User: The target is a bacterial DUF4143 domain-containing protein, or possibly one domain of it.

Target sequence: MDYASAEIDLILEFHGNEKWAIEIKHSSSPKISKGFYIASADIKPHQMFVVYSGSDQFSMGNDIKAISLMGLMHKIIEMDKD

Starting nanobody, numbered sequentially along the chain: QVQLVESGGGLVQAGGSLRLSCAASGRIIRSLAKGWFRQAPGKERESVAAINWDGGSTHYADSVKGRFTISRDNSKNTVYLQMNSLKPEDTAVYYCAAVLFFRRSGLIEPLYWGQGTQVTVSS

Predicted complex (target, then binder):
Amino acid sequence: MDYASAEIDLILEFHGNEKWAIEIKHSSSPKISKGFYIASADIKPHQMFVVYSGSDQFSMGNDIKAISLMGLMHKIIEMDKD
Amino acid sequence: QVQLVESGGGLVQAGGSLRLSCAASGRIIRSLAKGWFRQAPGKERESVAAINWDGGSTHYADSVKGRFTISRDNSKNTVYLQMNSLKPEDTAVYYCAAVLFFRRSGLIEPLYWGQGTQVTVSS
């Protein structure tokens, strides 16, 4: 097991080897942790998200998206549909 | 569709043991964690235990630590809850769920639910 993957709250693996790396923050103004960014560079996920307490989805730069927990859940369910 | 089917519930005397099973089927992402929740009459549904897909991270509610063990068999796509030293306050409907398990924060967020199985512990 890679030490870098232990720094990430949640890694999702989908069919086709698509990986999402996800960090959760209890803040309406999320910031990317240095550890999350470094670990994600090693894992090379296809999508990176920071779950925060606000309702909007927006780009945080460096291909990282801020998203609500409900927004993330909806994205996962949509990927799971036929 | 994701489907979760619980089994193994029933009536048992206090101090006894019961093993619940949850078979998962349908199109689901490979890395979703699984959890057990329970709801006693007049109470809110509460988290009991969770396990990630590789078995490396688990979580237990304080009320069940040392008595309940969650495990999984990926070859059968099945998750188990071994319940030992059962008490009347463990009486509830037990639900299997597919969950997001944020292992550093301990947050467990259900996505898909099973139908539930009744566990009744008599004194």

All structures and binding outcomes here are computed predictions, not measurements.

The first variant combines Ser31Tyr in CDR1 with Leu100Met in CDR3. Ser31 touches target Leu12 and hydrogen-bonds to the Glu13 backbone, while Leu100 rests against target Leu10 and Ile76. How does it fare?

Reply: It ranks worse than the starting design, which remains the baseline. Met100 adds target Leu72 and Met73, but Tyr31 touches only Glu13, without the hydrogen bond. Losing that bond may outweigh the extra packing, though either mutation could be responsible.

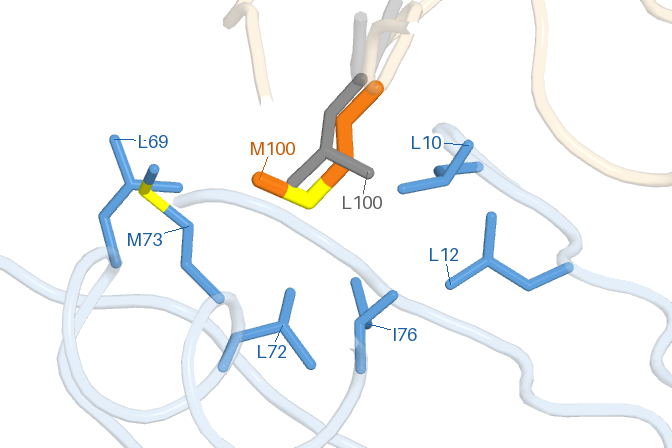
Leu100Met near target Leu10, Leu72, Met73 and Ile76, with the old side chain gray, the new one orange and target residues blue. Only one of the repeated predictions is pictured each time, with dashes for its possible hydrogen bonds; a bond that most other predictions lack is treated as absent in the text.

User: What about Arg103Pro with Glu109Gln, both in CDR3? Arg103 hydrogen-bonds to the backbone of target Ser5, Ile8 and Asp9, and Glu109 lies against target Leu69 and Met73.

Reply: The two designs rank about level, so the baseline stays. Pro103 only grazes Asp9, while Gln109 keeps both helix contacts. Arginine's hydrogen bonds seem dispensable, or are offset by new packing from binder Leu100 and Phe102.

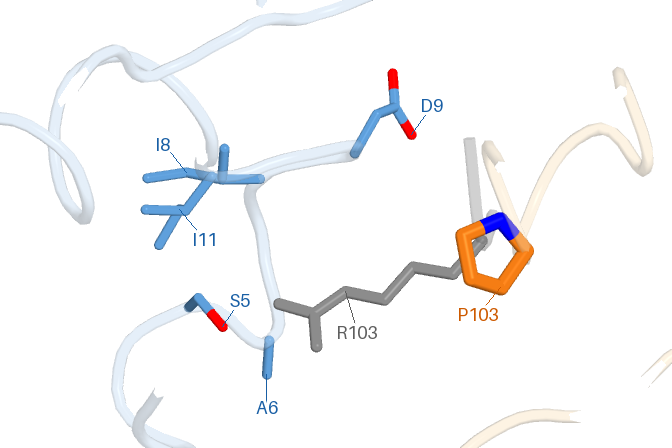
Arg103Pro beside target Ser5, Ile8 and Asp9.

User: And Leu107Pro? This CDR3 leucine just brushes target Ile24 and Leu69.

Reply: That variant is inferior by the score. Pro107 has no lasting contact, and binder Arg104 loses its backbone hydrogen bond to target Asp9, although it gains a salt bridge to Glu23. Proline restricts the backbone and may reshape the loop.

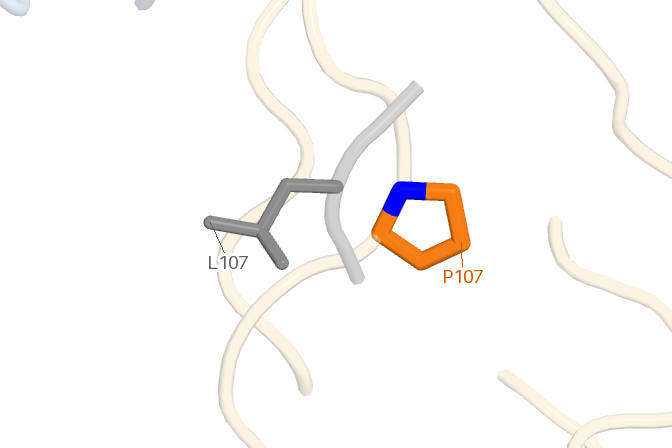
Leu107Pro, with the old binder overlaid on the new pose and no target residue close enough to draw.

User: Next come Arg27Ile, Phe102Tyr and Tyr112Trp. In CDR1, Arg27 forms a salt bridge with target Asp82. In CDR3, Phe102 sits among target Asp9, Leu10, Ile24 and Leu69, and Tyr112 hydrogen-bonds to target Asp80.

Reply: The calculation strongly disfavors this set and cannot place the binder reliably, so there are no new contacts to read. Three interface positions change at once, and the blame cannot be divided.

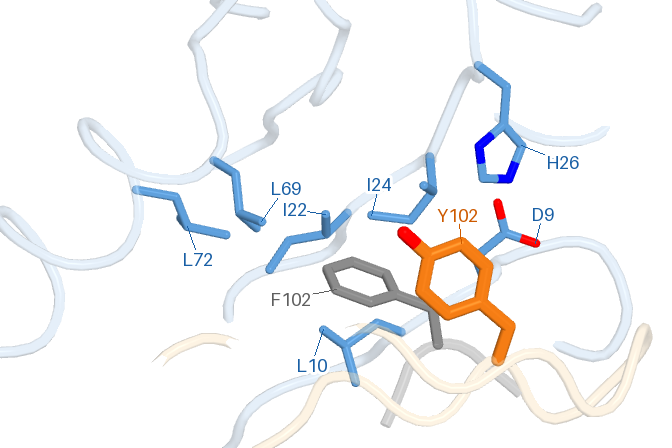
Phe102Tyr with target Leu10, Ile22, Ile24 and Leu69.

User: What if Phe102Tyr comes with Ser31Gly and Ser105Asn instead? Ser31 has its bond to target Glu13, and Ser105, in CDR3, skims target Asp9 and Ile24.

Reply: This ranks far worse too, again without a trustworthy pose. The shared Phe102Tyr is a suspect, since a hydroxyl is costly to bury among hydrophobic residues, but neither variant isolates it.

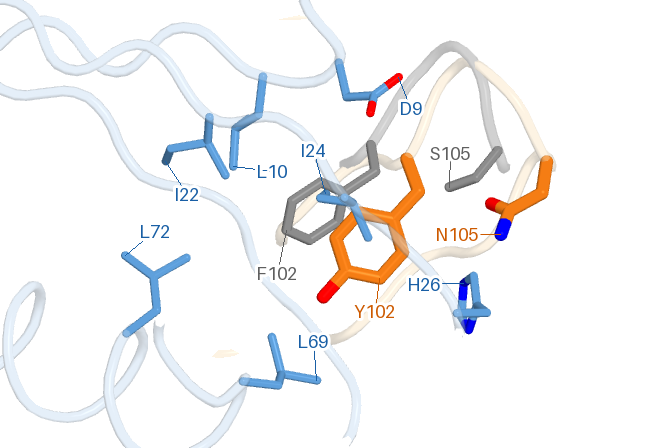
Phe102Tyr and Ser105Asn near target Asp9, Leu10, Ile24 and Leu69.

User: How about Trp53Ser, Phe101Trp and Glu109Gln? Trp53, in CDR2, has no persistent contact. Phe101, in CDR3, lightly touches target Asp9 and Leu10, and Glu109 meets target Leu69 and Met73.

Reply: This variant is superior by the score, and all three mutations enter the baseline. The contacts are essentially unchanged and do not explain the gain. Neutral glutamine may suit that hydrophobic surface better than glutamate, but its earlier pairing with Arg103Pro gives no net benefit.

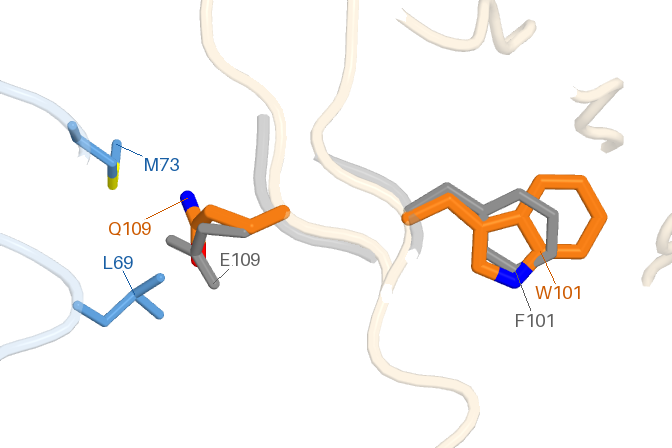
Glu109Gln and Phe101Trp, with target Leu69 and Met73.

User: Now take Ile28Val, Phe102Met and Leu111Tyr. Ile28, in CDR1, contacts target Phe14 and Asp80. Phe102 spans target Asp9, Leu10, Ile24 and Leu69, and Leu111, in CDR3, covers target Met73, Ile76 and Ile77.

Reply: They rank worse than the baseline. Val28 adds Met79 and a backbone bond to Asp80, and Tyr111 keeps leucine's partners, but Met102 loses Asp9 and Leu10. Binder Ser31 and Tyr112 also lose their hydrogen bonds. Methionine may fill the site less well than a ring, though any of the mutations could contribute.

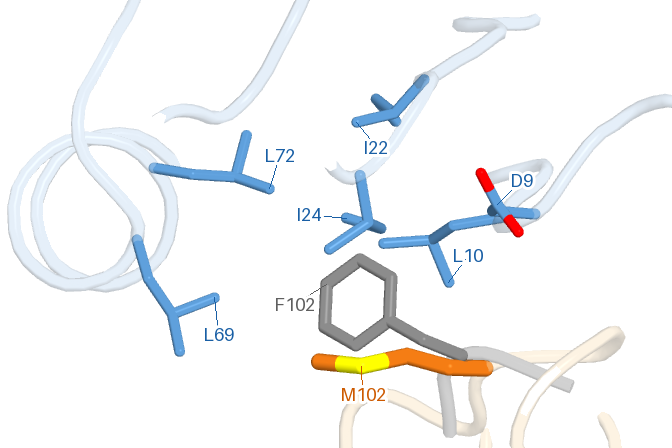
Phe102Met among target Asp9, Leu10, Ile24 and Leu69.

User: What does Leu32Ile do alone? This CDR1 leucine makes only glancing contact with target Leu12.

Reply: The ranking is essentially unchanged, and Leu32 stays. Ile32 makes no consistent contact, which suggests the touch on Leu12 matters little.

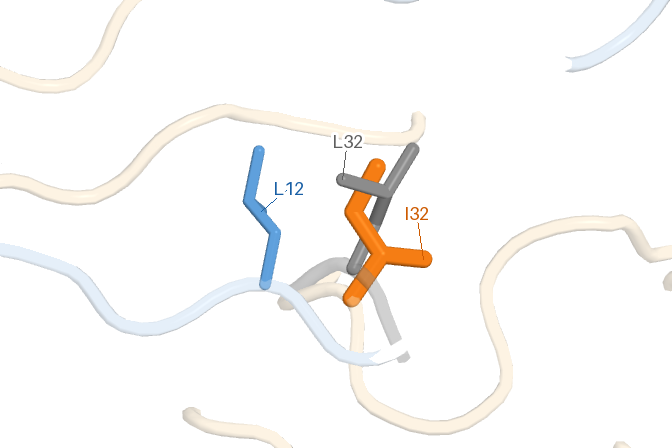
Leu32Ile beside target Leu12.

User: And Ser105Lys alone? The serine sits at the fringe of target Asp9, Ile24 and His26.

Reply: It is favored by the calculation and joins the baseline. Lys105 lies along Asp9 and Ile24, forms a salt bridge with Asp9 and hydrogen-bonds to the Ile24 backbone. Binder Arg104 also pairs with Asp9, while Arg103 loses most of its contacts. A long, positive side chain probably reaches partners that serine cannot.

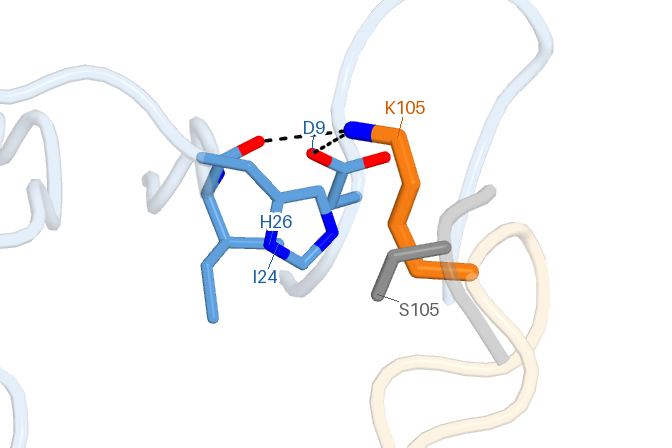
Ser105Lys with target Asp9, Ile24 and His26.

User: What happens with Lys105Gly, which removes the side chain holding target Asp9 and Ile24?

Reply: The result ranks worse, so lysine stays. Gly105 scarcely meets Asp9, and the salt bridge and hydrogen bond are gone. This supports the inference that lysine's reach and charge are what help.

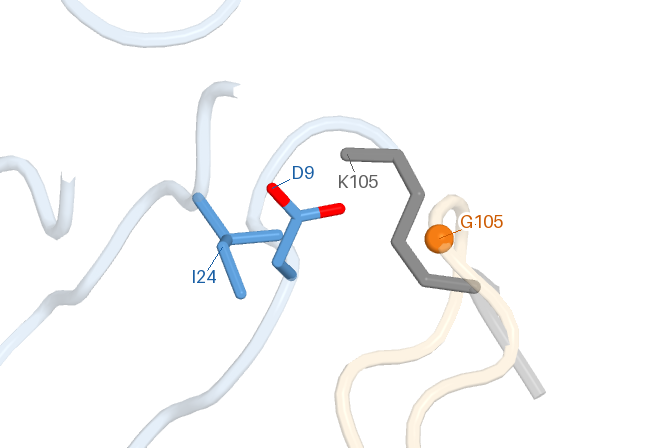
Lys105Gly near target Asp9 and Ile24.

User: What about Tyr112Trp by itself? The tyrosine hydrogen-bonds to target Asp80.

Reply: It is inferior by a wide margin. Trp112 lies against target Met73, Ile76 and Ile77 but makes no bond to Asp80. Binder Ser31 also loses target Glu13 and Phe14, and Phe102 loses Leu69. Extra hydrophobic contact apparently cannot replace a well-placed hydroxyl.

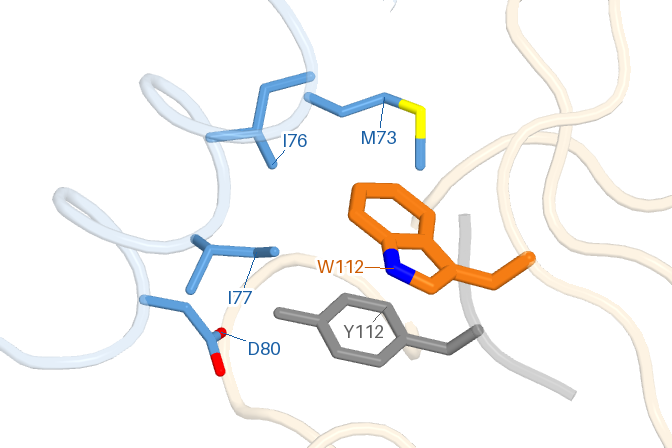
Tyr112Trp with target Met73, Ile76, Ile77 and Asp80.

User: Next is Arg103Tyr with Ile108Phe, both in CDR3. Arg103 now only brushes target Ala4 and Asp9, and Ile108 has no regular partner.

Reply: The pair is disfavored by the calculation. Tyr103 hydrogen-bonds to target Asp2, lies against Asp2, Tyr3, Ala4 and Leu10, and pairs backbones with Asp9. Phe108 finds no partner. Meanwhile binder Ser31 loses target Glu13 and Phe14, and Lys105 loses its packing against Asp9, which may outweigh the gains.

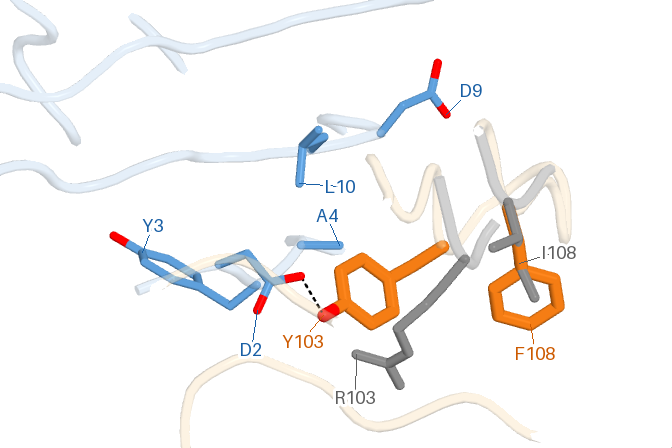
Arg103Tyr and Ile108Phe, with target Asp2, Tyr3, Ala4, Asp9 and Leu10.

User: Suppose Arg103Tyr is paired with Ile29Phe. In this baseline, that CDR1 isoleucine has no stable contact.

Reply: This also ranks worse. Tyr103 makes the same contacts, and Phe29 reaches target Ile77 and forms a backbone bond to Asp80. However, binder Ser31 again loses Glu13 and Phe14, and Leu100 leaves Ile76 for Leu72. The larger ring may displace CDR1.

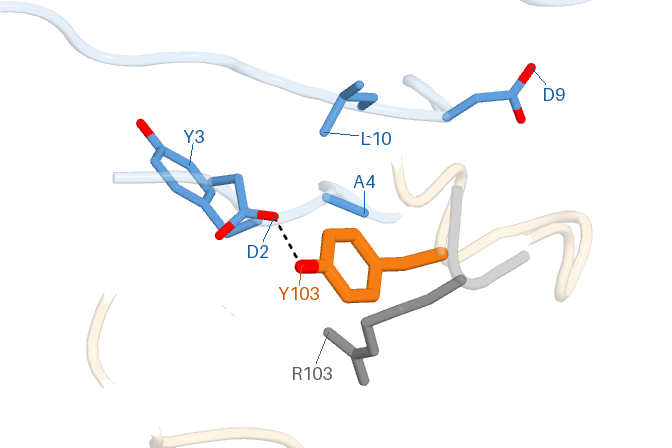
Arg103Tyr against target Asp2, Tyr3, Ala4, Asp9 and Leu10.

User: And Arg103Tyr with Lys34Met? Lys34, in CDR1, makes no sustained contact with the target.

Reply: This combination ranks better, and both mutations enter the baseline. Tyr103 engages the target's N-terminal residues as before, but now Ser31 keeps its contacts. Binder Val2 also gains target Asp80, and Ile28 gains Ile76. Met34 stays off the interface, so any effect of it is presumably indirect. Tyrosine's contacts may pay off only when the rest of the interface holds, but neither mutation can take sole credit.

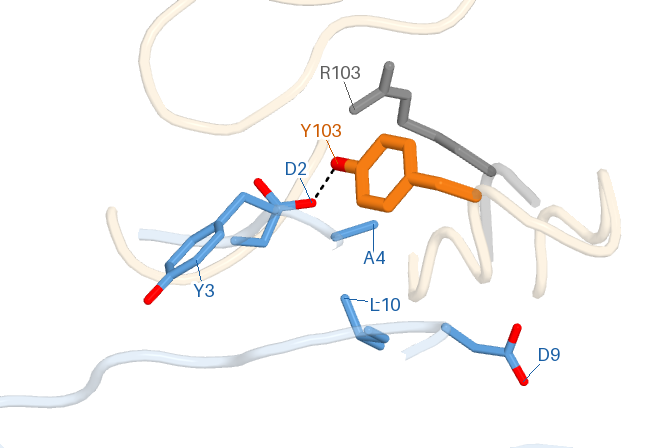
Arg103Tyr beside target Asp2, Tyr3, Ala4, Asp9 and Leu10.

User: What about Trp101Tyr with Tyr103Arg? Trp101 grazes target Asp2, Asp9 and Leu10, and Tyr103 has the N-terminal contacts just described.

Reply: By the score, this is far inferior. Tyr101 remains peripheral. Arg103 bonds to the backbone of target Ser5, Ile8 and Asp9 but gives up Asp2, Tyr3, Ala4 and Leu10. Binder Arg27 also shifts from target Met79 and Asp80 toward Glu13 and Phe14. That fits a useful role for Tyr103, although the change at 101 may matter too.

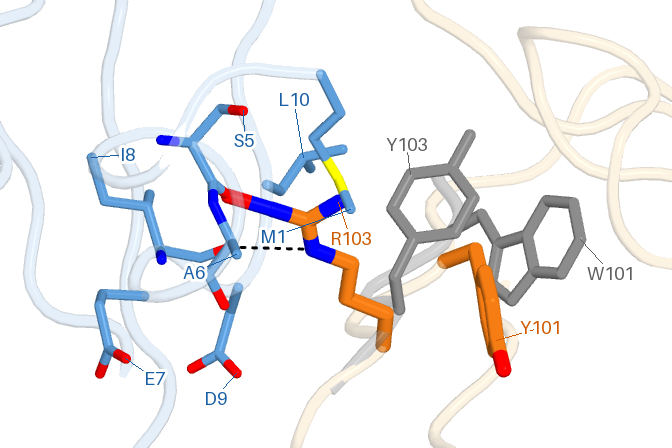
Tyr103Arg and Trp101Tyr, with target Met1, Ser5, Ile8, Asp9 and Leu10.

User: How do Ile28Val and Tyr112Asn fare? Ile28 now nestles against target Phe14, Ile76, Met79 and Asp80, and Tyr112 still bonds to Asp80.

Reply: They rank much worse. Val28 gains a backbone bond to Asp80 but loses Ile76 and Met79. Asn112 has no dependable contact, and binder Val2 lets go of Asp80. Both replacements may be too short, and the result fits the earlier sign that position 112 needs tyrosine's bond.

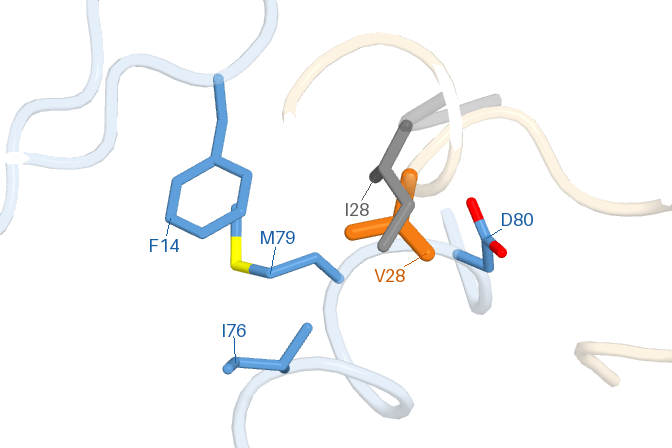
Ile28Val with target Phe14, Ile76, Met79 and Asp80.

User: And Leu107Trp with Leu111Gln? Leu107 skims target Ile24, while Leu111 lies across target Met73, Ile76 and Ile77.

Reply: The calculation heavily disfavors them, and the binder's placement is too uncertain to interpret. Polar glutamine plausibly suits that hydrophobic helix face poorly, but the bulk of Trp107 could also interfere.

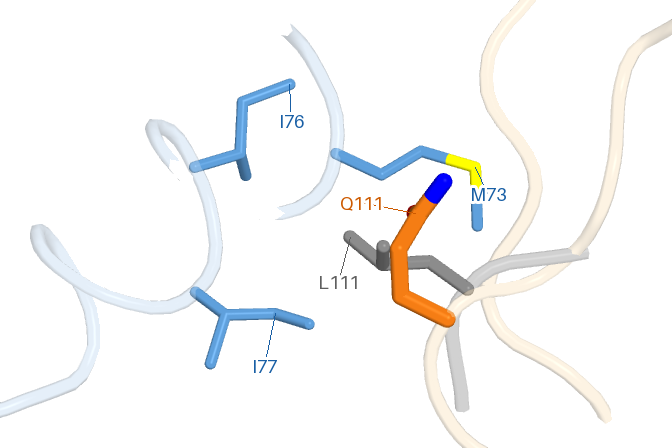
Leu111Gln near target Met73, Ile76 and Ile77, with the variant overlaid on the earlier design's pose.

User: What about Ile28His, Ser53Arg and Trp101Leu? Ile28 contacts target Phe14, Ile76, Met79 and Asp80. Ser53 now touches target Met1 and hydrogen-bonds to Asp2, and Trp101 brushes Asp2, Asp9 and Leu10.

Reply: This variant ranks far worse, with no reliable pose. Histidine may be too polar for isoleucine's site, and arginine too large for serine's, but the effects cannot be separated.

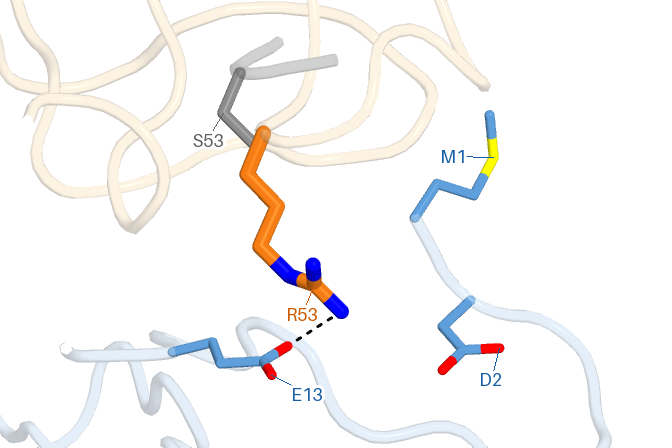
Ser53Arg near target Met1, Asp2 and Glu13.

User: Which design is best overall, and what does this target want?

Reply: The best carries Lys34Met, Trp53Ser, Phe101Trp, Arg103Tyr, Ser105Lys and Glu109Gln. It ranks far better than the start, and its interface is predicted with confidence.

Its sequence is: QVQLVESGGGLVQAGGSLRLSCAASGRIIRSLAMGWFRQAPGKERESVAAINSDGGSTHYADSVKGRFTISRDNSKNTVYLQMNSLKPEDTAVYYCAAVLWFYRKGLIQPLYWGQGTQVTVSS

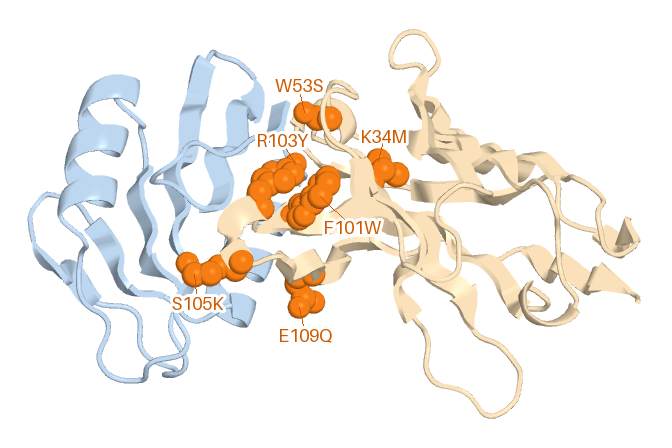
The final complex, with the target pale blue, the binder pale orange and side chains that differ from the start as orange spheres.

The predictions favor a hydrophobic center supplied by CDR3. Binder Leu100 and Phe102 together cover target Leu10, Ile22, Ile24, Leu69 and Ile76, while Leu111 and neutral Gln109 lie along the target's helix. From CDR1, Ile28 adds packing against target Phe14, Ile76 and Met79.

Around that center, they favor partners for the target's acidic residues. Binder Lys105 pairs with Asp9, Arg104 with Asp9 and Glu23, and Arg27 with Asp82. Binder Tyr112 hydrogen-bonds to Asp80, Tyr103 and Ser53 to Asp2, and small Ser31 to the Glu13 backbone. Single mutations give the firmest support to lysine at 105 and tyrosine at 112.

They argue against glycine at 105, tryptophan at 112 and proline at 107. Less certainly, since these come from combined mutations, they disfavor replacing Phe102, putting polar residues at 28 or 111, and adding bulk that costs Ser31 its hydrogen bond. New contacts tend to help the predicted binding only when the key existing ones survive.